The starting design was a 64-residue helical minibinder set against the strands and an adjoining loop of a TOBE domain-containing protein from an unclassified Persephonella. All structures and binding effects described here were computed, and would need confirming by experiment.

Target sequence: MNKISGEIVEISSSENISLIAVNTGSRILYSLVVETPETAKYLKIGEKIYLLVKETEIALAKDMQSCQTSFLNQINCTVEKIISGKVLSKIVLNCETCQLKSILPSKAIKQMSLKENENVVALIKANEITIMEANG

Starting binder sequence: GKKERLREYIKVFRENEDEADNVLDKLPKKEIIPALKAVLKKHGVSFTDEEPETIWEASLQQSL

Predicted starting complex, target first:
Amino acid sequence: MNKISGEIVEISSSENISLIAVNTGSRILYSLVVETPETAKYLKIGEKIYLLVKETEIALAKDMQSCQTSFLNQINCTVEKIISGKVLSKIVLNCETCQLKSILPSKAIKQMSLKENENVVALIKANEITIMEANG
Amino acid sequence: GKKERLREYIKVFRENEDEADNVLDKLPKKEIIPALKAVLKKHGVSFTDEEPETIWEASLQQSL
């Protein structure tokens, strides 16, 4: 599980869903939740929280200049370590202000010719990030 | 057999995810197998000296 600390800076709600903008220090990330400020008291501007994302839900891209995508969360990283198995690989990433881990098919890592110390963009769908309230 | 041992190792690593992840995330690659063996031994799992590939694969598959 990846865990990124941040502060809620914007909330956009409709019915039972909200798009939450979170300032992580280096950039704004987005989480889509099935909660609203009316149903969840922690959903307020200025609330300190953790963003949680499973390692299997982080995609990687190289050379994304001028590419348009629907990924609201794009984080500049370098590849620190690649741990390759027969089917699965674990990629340890140094990202702007945090470390992230991605679990991906080894086939994808081979197709990308991904190497340690390369620059990549971590891509995360807003609906694959959830929020955990930070006590304190 | 090999499949049964693989499943046993996966189960131990899933039940002790933080320990397995600390090994994978923090240690140099050459130290990973000895450290994963120590996690298995700590939790009472027997293994043979010729099982390093199975232990390595199990540590990756525990994430699914």

Binder L24, I32 and W56 gathered around target I83, while binder L60 and L64 lay against target L88, and binder S63 against target I103. On the binder's second helix, D21 formed a salt bridge with target K90, and D25 with target K90 and K101. Binder K29 paired with target E116. This design was the first reference for comparison.

The first variant, D21S with L64F, came out far behind in the prediction and could not be placed reliably on the target. Serine removed the charge that had paired with target K90, and phenylalanine put a bulky ring where leucine had fitted against target L88. Either could have been responsible.

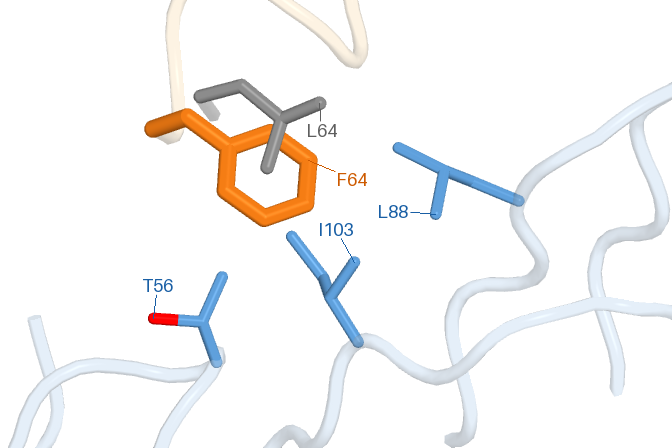
Binder L64F near target T56, L88 and I103, with the old side chain in gray, the new one in orange and target residues in blue. These views use one predicted model apiece and draw its polar contacts as dashes; the discussion ignores those that don't recur across predictions.

L24Y with D25Y was computed to be strongly unfavorable. In the reference, L24 had rested on target I83 and K90, next to the salt bridges of D25. The variant had no dependable pose, perhaps because adjacent tyrosines crowded this patch while taking away an acid that suited the target's lysines.

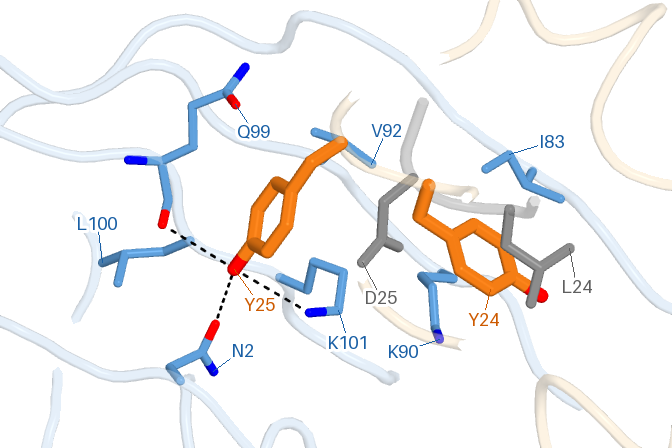
Binder L24Y and D25Y, with target residues including I83, K90, V92 and K101.

For E50A with Q62R, the predicted effect was positive, and this variant became the reference. Binder position 50, in a loop, made no lasting target contact as either residue. Q62 had made none either, whereas R62 lay near the like charge of target K90, which would ordinarily be a drawback. Elsewhere, binder D25 was no longer close to the like charge of target E55. That may have eased some repulsion, but the contacts gave no clear explanation for the gain.

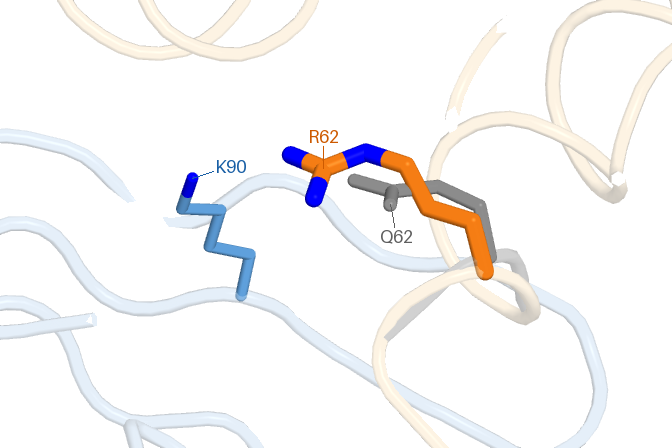
Binder Q62R and target K90.

Adding L27V and E53I left the design far behind the new reference in the prediction, with its placement uncertain. L27, in a binder loop, had made a backbone hydrogen bond to target K81, while E53 had no persistent target contact. A backbone bond needs no particular side chain, so the cost may have come from the β-branched replacements altering the shape of the loop or the fourth helix.

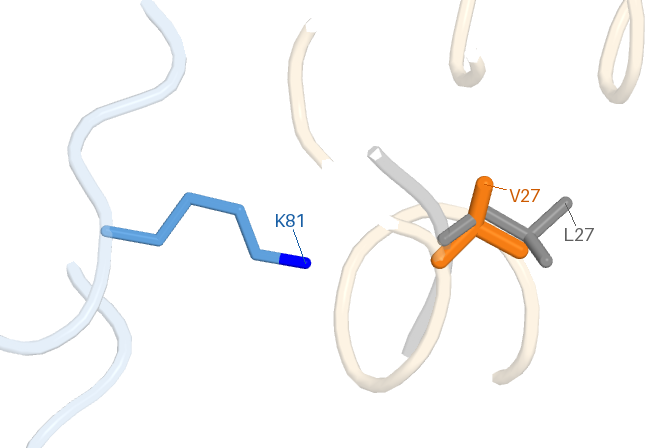
Binder L27V beside target K81.

P52D with L64I came out ahead in the prediction, and both changes were carried forward. Isoleucine kept the nonpolar contact that leucine had made with target L88. Binder position 52 had no steady contact before or after, and a hydrogen bond in the reference between binder K29 and the backbone of target I82 was lost. Aspartate often suits the start of a helix, and isoleucine may have fitted its site better, but neither effect was isolated.

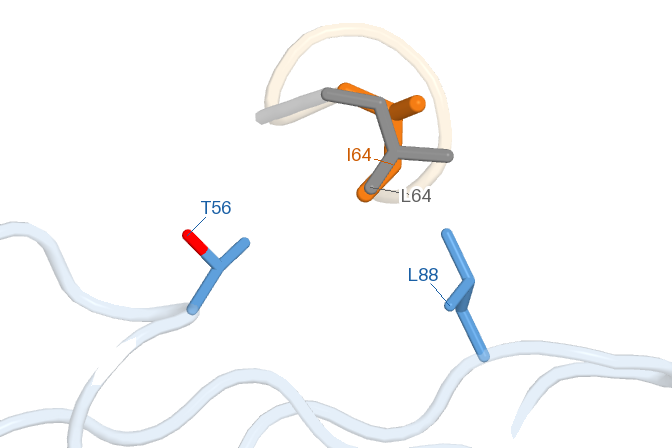
Binder L64I with target T56 and L88.

The predicted effect of L24E with Q61N was strongly negative. E24 kept the backbone hydrogen bond to target K81 and gained a salt bridge with target K90, but no longer lay against target I83. Binder position 61 only grazed target L88 in either form. The new charge pair apparently did not make up for placing an acid at a partly nonpolar site, though Q61N may also have contributed.

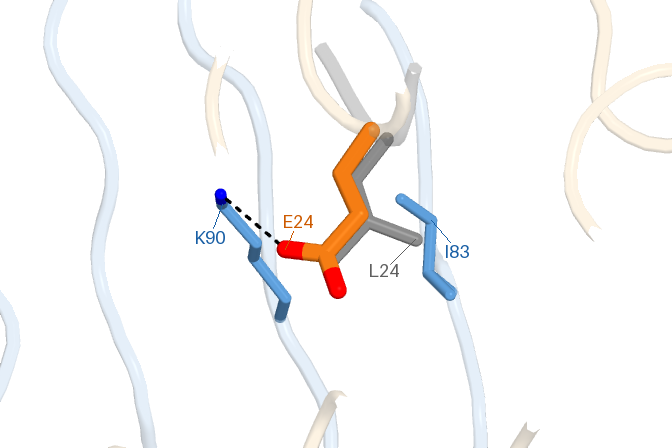
Binder L24E with target I83 and K90.

A pair of charge reversals, K29E and E57K, was computed to be highly unfavorable, and no reliable complex emerged. K29 had leaned on target K81 and paired with target E116, while E57 had rested on target G85 and hydrogen-bonded to the backbone of target K86. In that arrangement, the changes would probably have brought an acid toward E116 and a lysine toward K86, inviting repulsion at both sites.

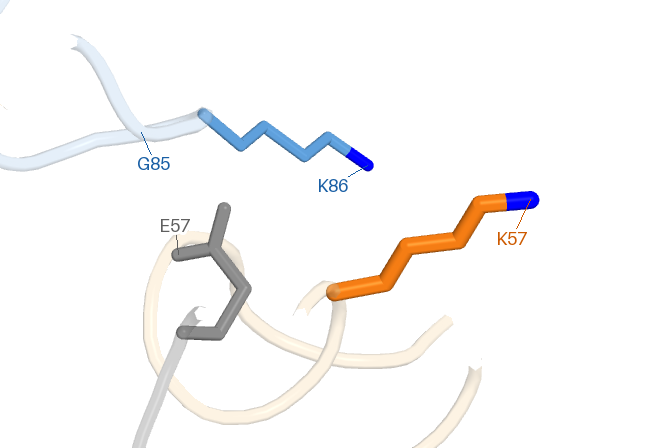
Binder E57K, overlaid on the reference pose, with target G85 and K86.

L27S combined with E57L fell far behind in the prediction. These positions had been hydrogen-bonded to target K81 and K86, respectively, and the variant's pose was too uncertain to show what remained. Leucine could not offer glutamate's polar group to the target loop, and serine may have left the binder's own loop less well supported.

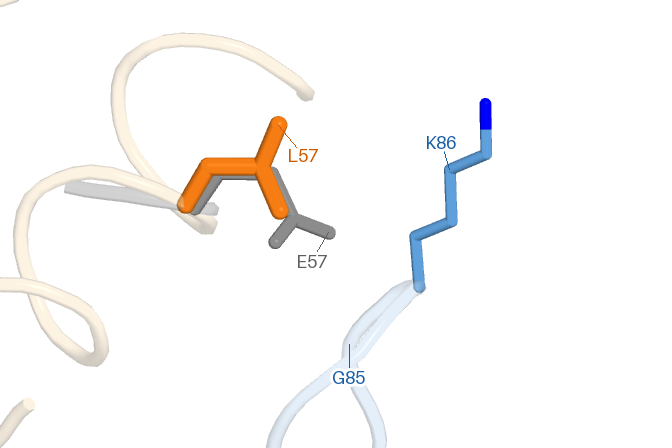
Binder E57L, superimposed on the reference pose, near target G85 and K86.

L6N and Y9F, both in the binder's first helix, were together computed to be favorable and joined the reference. Neither position held a steady contact with the target before or after, so the interface did not explain the result. An effect on how the binder's helices packed together was one possibility.

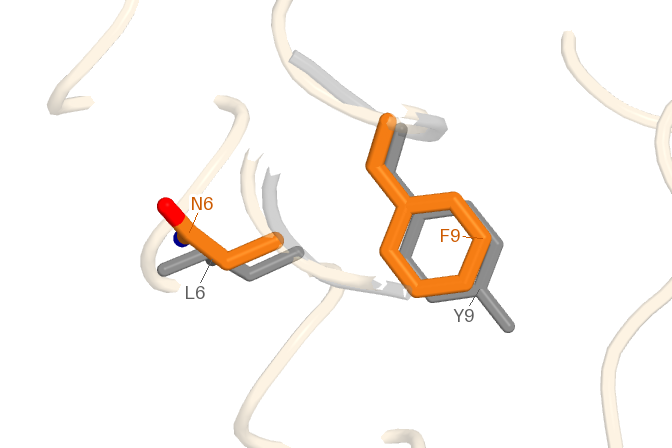
Binder L6N and Y9F, with no target residue near enough to draw.

With L24S and I64V, the predicted effect was large and negative. S24 retained the backbone bond to target K81 but lost the packing against target I83 and K90, and V64 only brushed target T56 and L88. New polar contacts appeared, from binder E17 and K29 to the backbones of target M1 and I82, and from binder R62 to target E55. They seemed a poor substitute for the lost nonpolar packing.

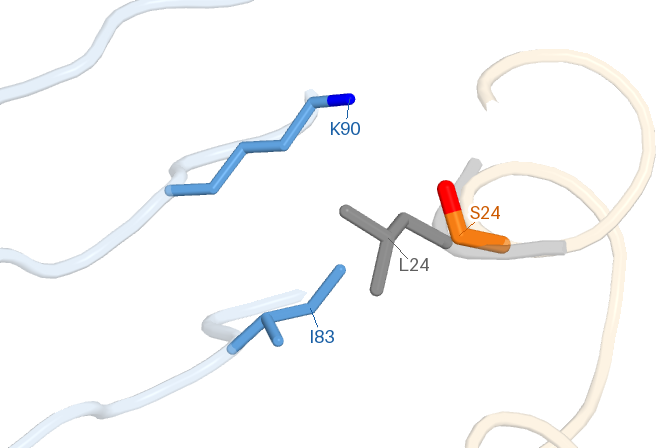
Binder L24S alongside target I83 and K90.

The variant carrying D25N and I64T came out a long way behind in the prediction. N25 still touched target K101 and hydrogen-bonded to target K81 and K90, but the salt bridges of D25 were gone. T64 scarcely reached target L88, and binder L60 lost its contact there too. Both the missing charge and the thinner cover over L88 plausibly mattered.

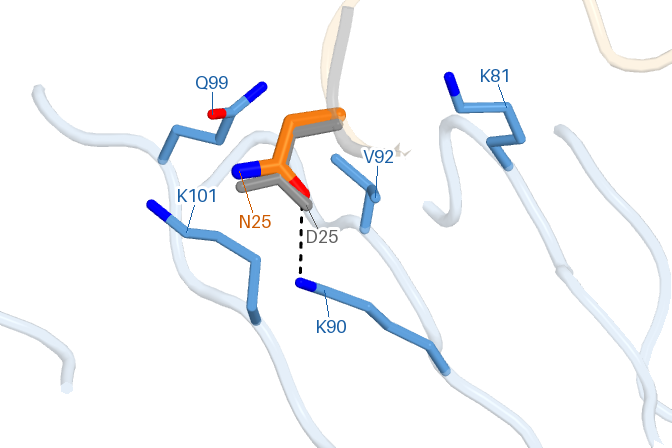
Binder D25N among target K81, K90, V92, Q99 and K101.

L60V with Q61L was computed to be very unfavorable and yielded no trustworthy pose. L60 had lain across target L88 and K90, whereas Q61 had only skimmed L88. Valine is shorter than leucine and less suited to a helix, so it may have weakened a contact that a leucine one position along could not replace.

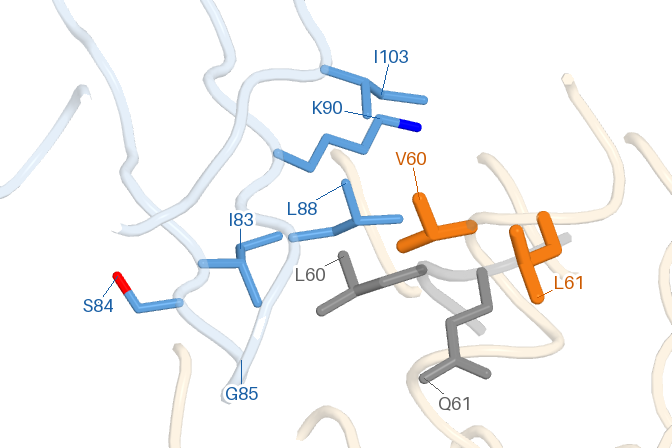
Binder L60V and Q61L, with target residues including I83, L88, K90 and I103.

Pairing L24E with D25T had a strongly negative predicted effect. Here E24 stayed against target I83 and formed a salt bridge with target K90, while T25 lost the bridges to target K90 and K101. Binder D21 picked up K101, and binder K29 and W56 added contacts with target I82 and S84, but binder S63 left target I103. The result suggested that acids elsewhere on the helix could not stand in for the original leucine and aspartate.

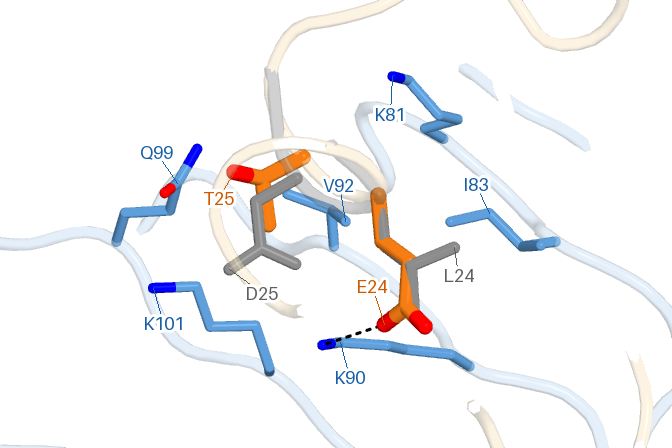
Binder L24E and D25T, with target residues including K81, I83, K90 and K101.

In the prediction, L24F with S63L came out far behind. L24 had fitted against target I83 and K90, and S63 against target I103. Both replacements were larger and nonpolar, so crowding was a plausible cause, although there was no well-defined complex in which to check it.

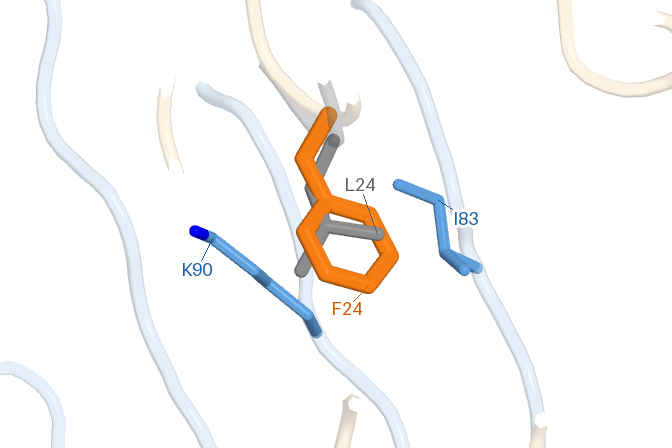
Binder L24F next to target I83 and K90.

L24E together with I32T was computed to be unfavorable by a wide margin, leaving the binder's position unresolved. Both original side chains had covered target I83. Making them more polar probably deprived that residue of much of its hydrophobic surroundings.

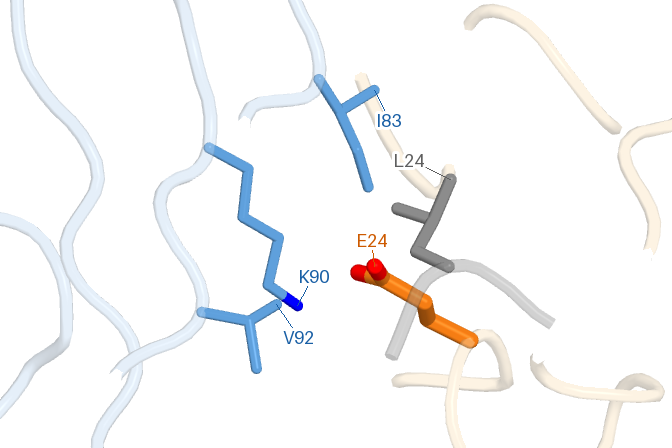
Binder L24E, laid onto the reference pose, with target I83, K90 and V92.

For D25A with L60F, the predicted effect was sharply negative, and no convincing pose was found. Alanine could not keep the salt bridges to target K90 and K101, and phenylalanine may have been too bulky for the place leucine had occupied against target L88 and K90.

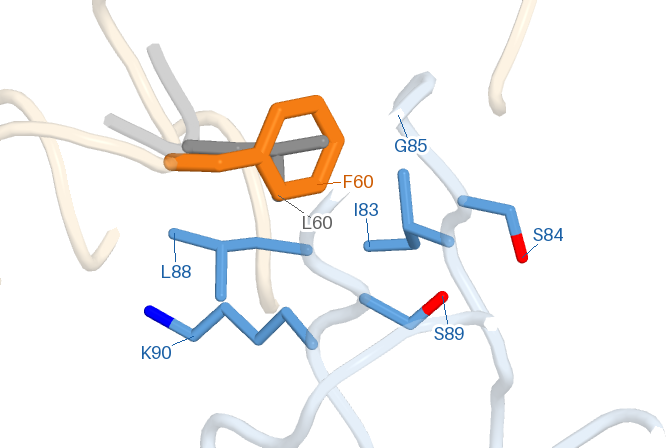
Binder L60F, with target residues including I83, G85, L88 and K90.

The best design overall carried L6N, Y9F, E50A, P52D, Q62R and L64I. It came out far ahead of the starting design in the prediction, with a confidently modelled interface.

Final binder sequence: GKKERNREFIKVFRENEDEADNVLDKLPKKEIIPALKAVLKKHGVSFTDAEDETIWEASLQRSI

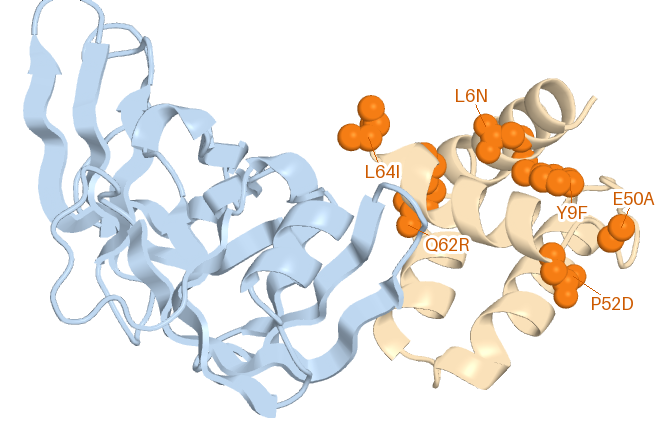
The whole final complex, with the target in pale blue, the binder in pale orange and side chains that differ from the start as orange spheres.

The predictions favored a binder that covered target I83 and L88 with nonpolar side chains and met target K90 and K101 with acids. On the binder, that meant leucine at 24 and 60, isoleucine at 32, isoleucine or leucine at 64, and aspartate at 21 and 25. The best design also kept binder L27 at target K81, binder K29 opposite target E116, binder E57 at the target's G85–K86 loop and the small binder S63 against target I103. Binder W56 lay on target I83 but was never varied.

Because changes came in pairs, these preferences for individual positions were inferred. The evidence was broadest at binder positions 24 and 25, where every variant with a replacement fell far behind. The predictions went against neutralizing the interface acids, reversing the charges at 29 and 57, and exchanging the aliphatic contacts for smaller, polar or aromatic side chains. They favored variants that preserved the chemistry of this central patch and differed mainly at its edge or away from the target.